Client: Which surface of the target does this binder cover? The target is a DUF433 domain-containing protein from an unclassified Symploca, and the binder is an 86-residue minibinder.

Target: MSTTQVSIEHISIDPEIRFGKPCIQGTRIAVIDIVNCYLKMEESLEKIAKDYDLSLASVHAAMTYYYDHREELETRRAEGELFALEFAQDNPSLLQEKLRKFKSK

Starting binder: MSKEKLKFEIEKKLIKGIREINKIEKIIKEEGYKEKEKLIKKSKELMKYFVELNIFALITGALEYLPDIQELFEAAENILEEVENN

Co-folded model of the target and the binder:
């Protein structure tokens, strides 16, 4: 007889959403967004849940996921700066052109 | 302003924009397009918001936020198109 592992499903990864960042399932709200609200902005988890209309369980799952994957997520944050440099070289003119078209309407 | 404080300000603005997108998506999910004119107005405001944030990030050199800013602009743009066609 072996120990039965229980999974708690609140976090998903979809390559089409937030460039594959872990998010609260069914939303664009990334784990790192929750972490920033809680740790950098010092908002309570209850306020975060209310502001995003999420269950408290989902918000706690995001923090659990962060602590379980902290090293990976911090490494991806550093790699993300390199990705953003390449992205800026390829994409800033597209968004500026959309701004021009949007404002002229 | 220090590089750390600048990044903190951009992060605050990004999170605020994400919260507003989430609010609009929830309204559409629960109520559909009943408040069409308000949804159009808010979506256009968010598009402007993210364009301005993108420019701010470019000017200040805080480039790590550009991919998310542009993805969220596109999300707001897609919402606007969806609302206008329904």
């Amino acid at each position: 007889m072996s120990t039965t592992q229980v999974s708690i499903e609140h976090i998903s990864i979809d390559p089409e959403i937030r460039f594959g960042k872990p998010c609260i399932q069914g939303t664009r709200i990334a784990v790192i967004d929750i972490v920033n609200c809680y740790l950098k902005m010092e908002e309570s988890l209850e306020k975060i849940a209310k502001d995003y209309d999420l269950s408290l369980a989902s918000v706690h799952a995001a923090m659990t996921y962060y602590y379980d994957h902290r090293e990976e997520l911090e490494t991806r944050r550093a790699e993300g700066e390199l990705f953003a440099l390449e992205f800026a070289q390829d994409n800033p003119s597209l968004l500026q052109e959309k701004l021009r078209k949007f404002k002229s309407k | 302003m220090s590089k750390e404080k600048l990044k903190f300000e951009i992060e605050k603005k990004l999170i605020k924009g994400i919260r507003e997108i989430n609010k609009i998506e929830k309204i559409i999910k629960e109520e559909g397009y009943k408040e069409k004119e308000k949804l159009i107005k808010k979506s256009k405001e968010l598009m402007k918001y993210f364009v301005e944030l993108n420019i701010f990030a470019l000017i200040t050199g805080a480039l790590e936020y550009l991919p998310d800013i542009q993805e969220l602009f596109e999300a707001a743009e897609n919402i606007l198109e969806e609302v206008e066609n329904n």

Consultant: It covers a mixed polar and nonpolar surface. Binder helix 1 lies across target I29, M41 and Y52, helix 2 meets target L95, L99 and F102, and helix 3 spans target R18, F19, F87 and K98. All structures and binding effects here are computed by a model, not measured.

Client: What happens with binder mutations I15→L/K44→E?

Consultant: Computed binding goes up, making this mutant the incumbent, the design that further mutations build on. On helix 1, leucine keeps target Y52 and trades C37 for D33. On helix 2, glutamate only grazes target F102, where lysine rested. Leucine's shape may fit better, but the mutations arrive together.

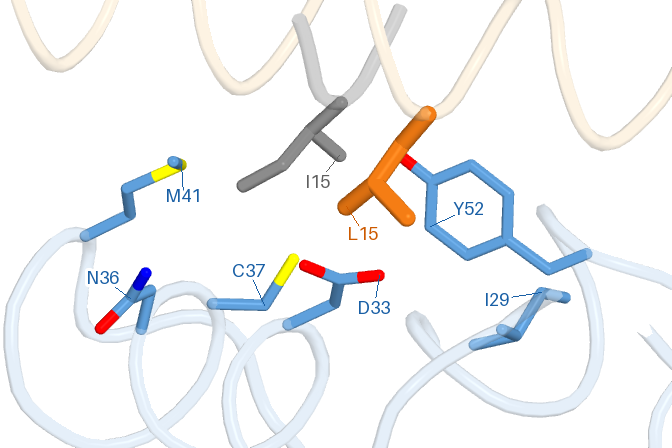
I15→L near target D33, C37 and Y52, with the old side chain gray, the new one orange and target residues blue. These views use one predicted model apiece and draw its polar contacts as dashes; the discussion ignores those that don't recur across predictions.

Client: And L14→Q/M47→V?

Consultant: Computed binding goes down, so both are dropped. Binder position 14 stays in marginal contact, while valine on helix 2 loses methionine's contact with target F102. Shortening that nonpolar side chain may hurt, although packing around target L95 and L99 also shifts.

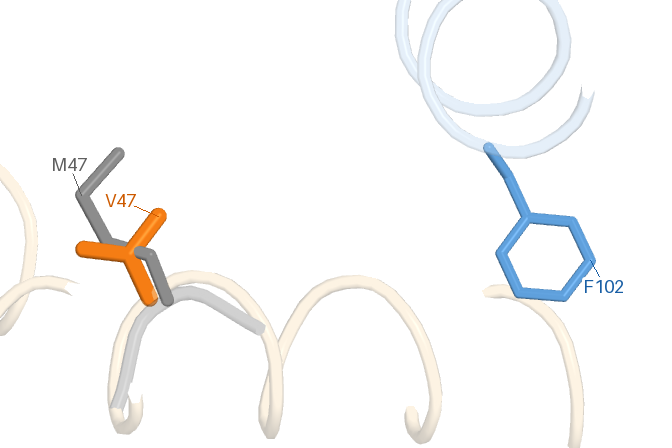
M47→V beside target F102.

Client: What about P67→K/E74→D on helix 3?

Consultant: The pair sends computed binding down, and the incumbent stays. Proline nestles among target F19, F83, A84 and F87; lysine loses F87 and brings charge to a nonpolar patch. That plausibly outweighs the aspartate's new salt bridge to target K98.

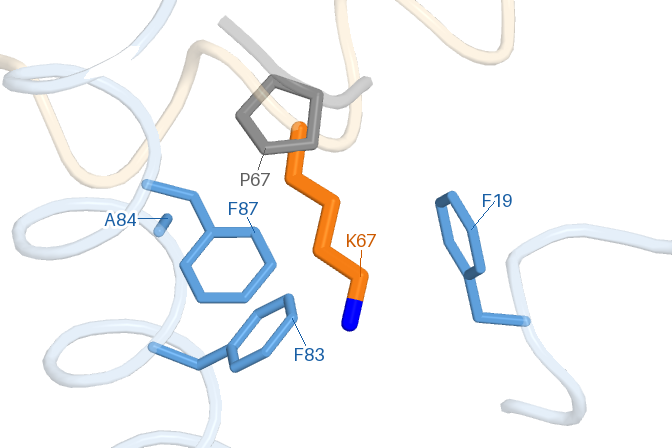
P67→K among target F19, F83, A84 and F87.

Client: How does E11→D/N54→K fare?

Consultant: Computed binding goes down, and neither is kept. The shorter aspartate scarcely reaches target N36 and M41, which glutamate lay against. Binder position 54 still meets target L95, now setting a charge beside it. Either could be responsible.

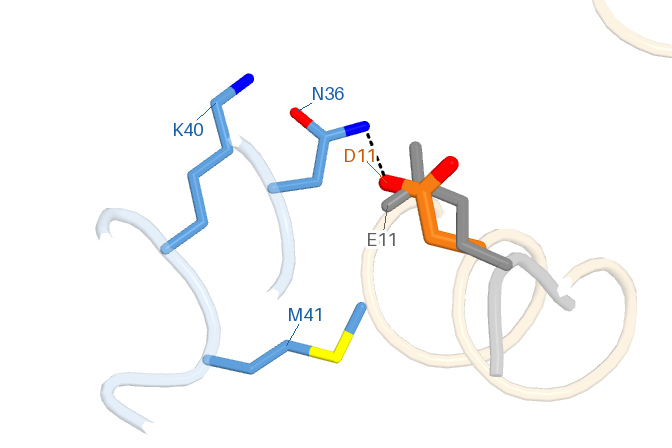
E11→D near target N36, K40 and M41.

Client: What does L66→W/L72→F do?

Consultant: Computed binding holds level, so the incumbent stands. Tryptophan contacts target A88 in place of F87, and phenylalanine settles against target R18 and R28, while binder E71 loses target F19. The added bulk seems merely to rearrange contacts.

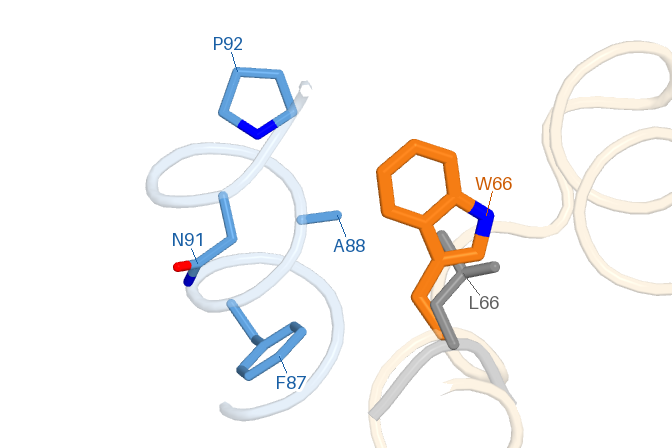
L66→W near target F87 and A88.

Client: And K12→R/L14→F on helix 1?

Consultant: Computed binding goes up, and both carry forward. Arginine keeps target M41, though here it lacks lysine's salt bridge to target E43. Phenylalanine rests against target R18, which leucine hardly reached. An aromatic face suits arginine's flat, charged group, a possible explanation that this pair cannot isolate.

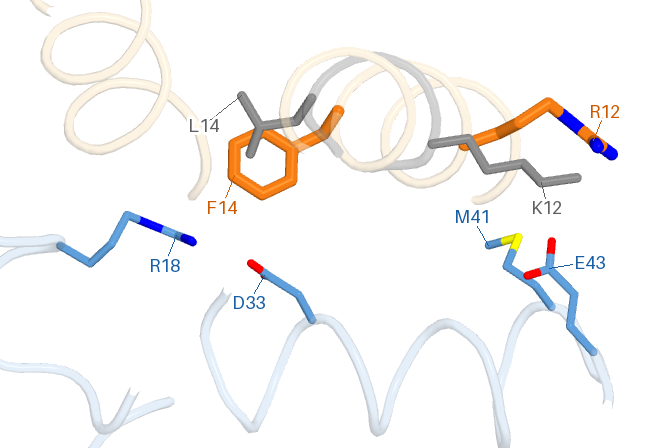
K12→R/L14→F with target R18, D33, M41 and E43.

Client: What comes of F8→H/E11→H?

Consultant: This mutant takes computed binding up and becomes the incumbent. Binder H8 keeps target M41 but releases K40. Binder H11 still lies against target N36 and M41, adds D33, and hydrogen-bonds to the D33 backbone instead of to N36. A ring that both packs and hydrogen-bonds may suit this partly polar spot, though either histidine could contribute.

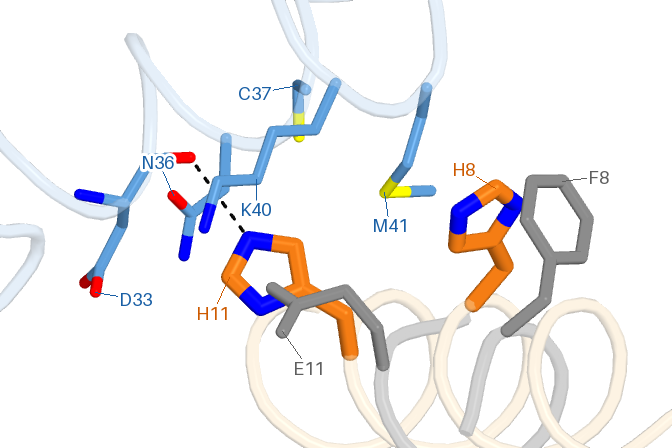
F8→H/E11→H with target D33, N36, K40 and M41.

Client: How about I18→L/K48→V?

Consultant: Computed binding goes down sharply, and the mutant is discarded. Leucine contacts target R28 and I29 just as isoleucine did, and valine gains target L99, so local contacts don't explain the drop. Elsewhere some contacts form, while binder L15, K23 and L66 lose target I29, D53 and F87 respectively, perhaps reflecting a shifted fit.

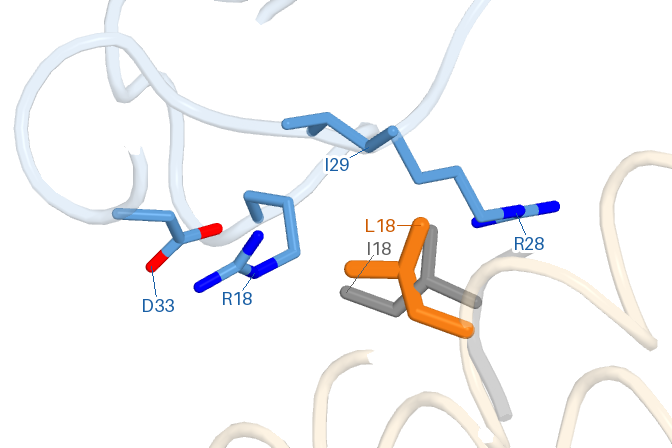
I18→L near target R28 and I29.

Client: What about K16→V/E71→S?

Consultant: Computed binding is about the same, and the incumbent remains. Valine largely withdraws from target Y52. Serine gives up glutamate's hydrogen bond to the target R18 backbone but touches target F19, which may compensate.

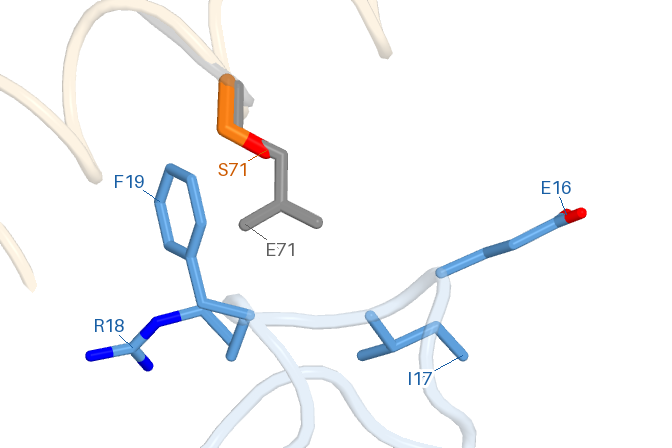
E71→S beside target R18 and F19.

Client: And K23→Y/I55→H?

Consultant: Little changes in computed binding, so neither is adopted. Binder position 23 loses its salt bridge to target D53, and position 55 loses target Q96. Neither replacement finds a lasting partner, suggesting those contacts are dispensable.

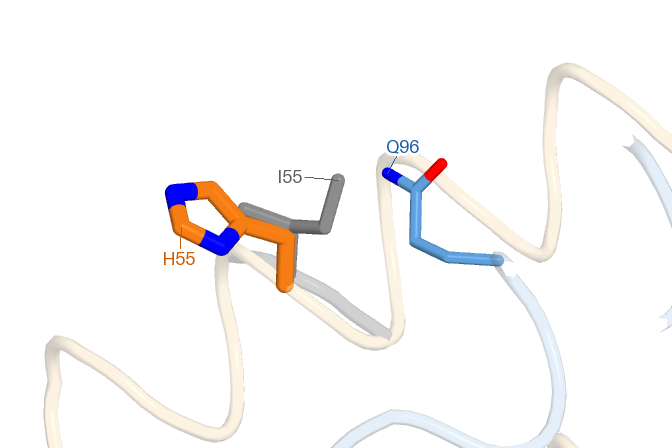
I55→H near target Q96.

Client: What happens with L72→N/E74→D?

Consultant: Computed binding stays level, leaving the incumbent in place. Asparagine hydrogen-bonds to target R28 where leucine packed, and that arginine's salt bridge passes from binder E25 to E71. Aspartate retains the bridge to target K98. Its tolerance here hints that P67→K drove the earlier loss.

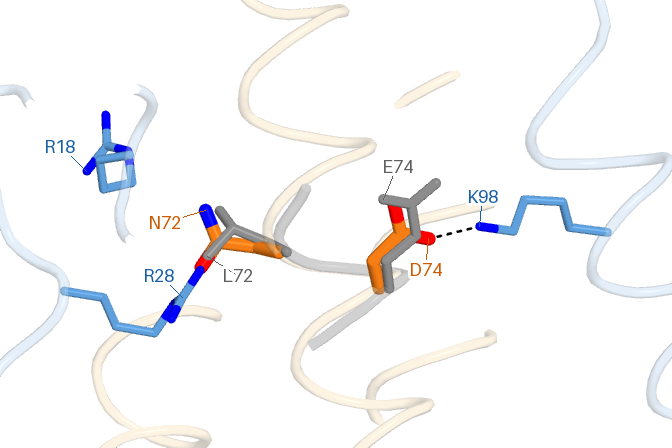
L72→N/E74→D with target R18, R28 and K98.

Client: How does K23→R/L63→V compare?

Consultant: It roughly ties in computed binding and isn't carried forward. Arginine preserves the salt bridge to target D53, while valine keeps target L85 and adds A88. Both conserve the original chemistry, which probably explains the tie.

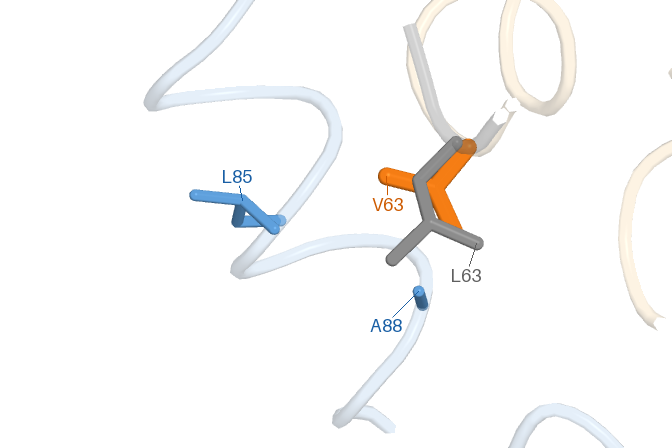
L63→V beside target L85 and A88.

Client: And K23→L/L66→M?

Consultant: Computed binding hardly moves, so the incumbent holds. Leucine cannot form the bridge to target D53, again suggesting it matters little. Methionine, flexible and nonpolar, covers target F87 and A88 as binder L66 does.

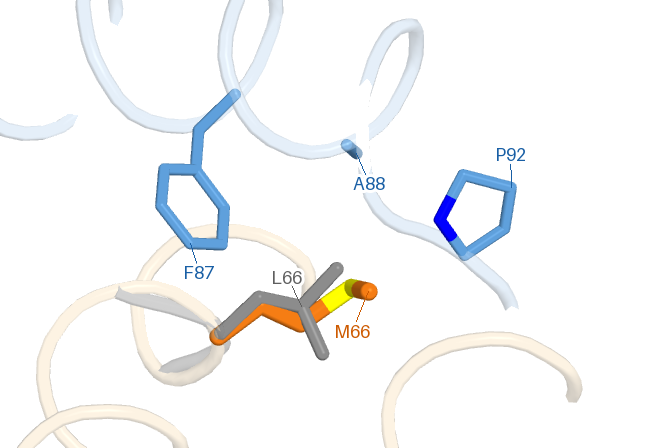
L66→M near target F87, A88 and P92.

Client: What does N22→D/Q70→E do?

Consultant: There is no real change in computed binding, and neither is kept. Aspartate retains target T27 and adds a hydrogen bond to the target R28 backbone. Glutamate keeps target F87 but loses L95. With binder R19 also rearranging, gains and losses may cancel.

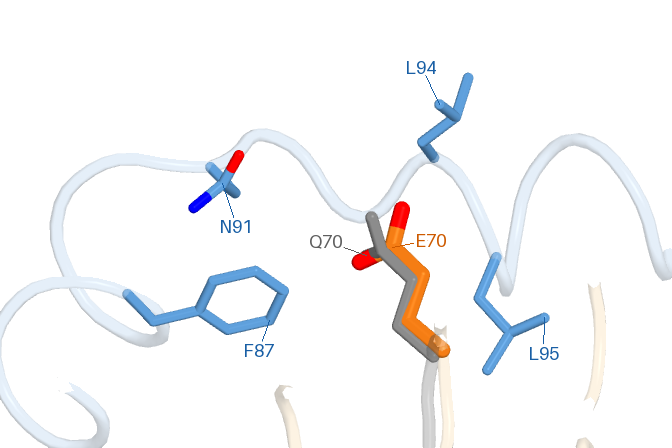
Q70→E near target F87 and L95.

Client: What about K23→R/D68→P?

Consultant: Computed binding is steady, and the incumbent stays. Arginine again pairs with target D53. Proline forfeits aspartate's salt bridges to target R18 and K21 and only brushes R18 and F19. The contacts don't explain why this costs so little.

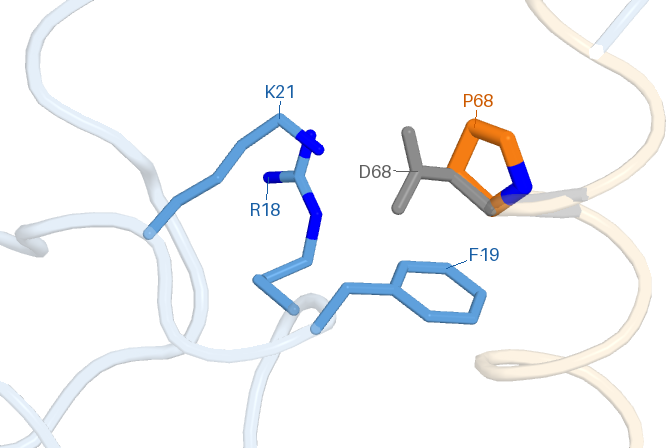
D68→P beside target R18, F19 and K21.

Client: And E44→K/L72→M?

Consultant: Computed binding comes out much the same, so neither is adopted. Lysine lies against target F102 as glutamate now does, and methionine takes leucine's place against target R28. Since restoring binder K44 seems harmless, I15→L may have driven the first gain, though it never appears alone.

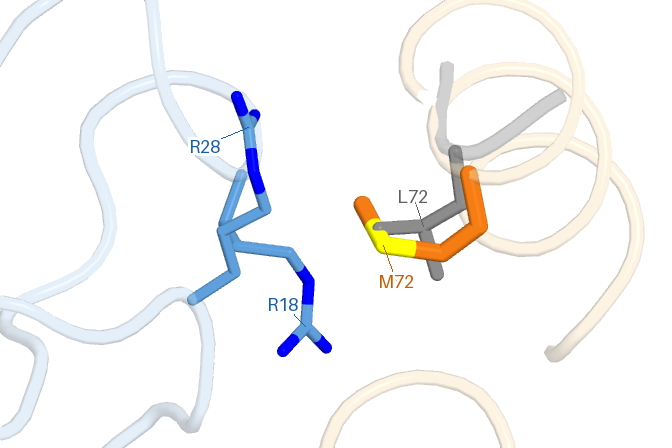
L72→M near target R18 and R28.

Client: Which design is best overall?

Consultant: The incumbent, carrying F8→H/E11→H/K12→R/L14→F/I15→L/K44→E. Its computed binding is far above the starting design's, and its interface is confidently predicted.

Final binder: MSKEKLKHEIHRKFLKGIREINKIEKIIKEEGYKEKEKLIKKSEELMKYFVELNIFALITGALEYLPDIQELFEAAENILEEVENN

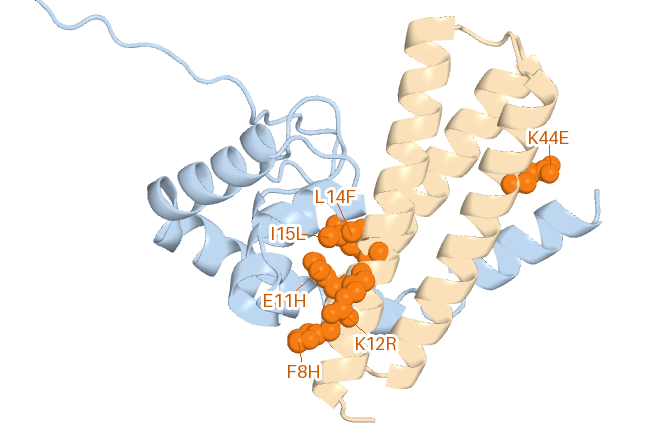
The final complex, with the target pale blue, the binder pale orange and side chains that differ from the start as orange spheres.

Client: So what does this target want from a binder?

Consultant: The predictions favor close packing along helix 1, which every improving pair alters. That means binder histidines at 8 and 11 by target M41, with H11 bonding to the target D33 backbone, arginine at 12, an aromatic ring at 14 against target R18, and leucine at 15 between target I29 and Y52. Individual credit remains uncertain because the mutations come in pairs.

They also favor keeping binder I18 against target R28 and I29, a long nonpolar residue at 47 on target F102, and compact, uncharged P67 in the target's phenylalanine-rich patch. Binder positions 23, 66 and 72 accept varied side chains, and the salt bridges from 23 and 68 appear optional.

The changes to avoid, each seen within a losing pair, are shortening binder 11 or 47, putting glutamine at 14, placing lysine at 54 or 67 beside nonpolar target residues, and above all combining I18→L/K48→V.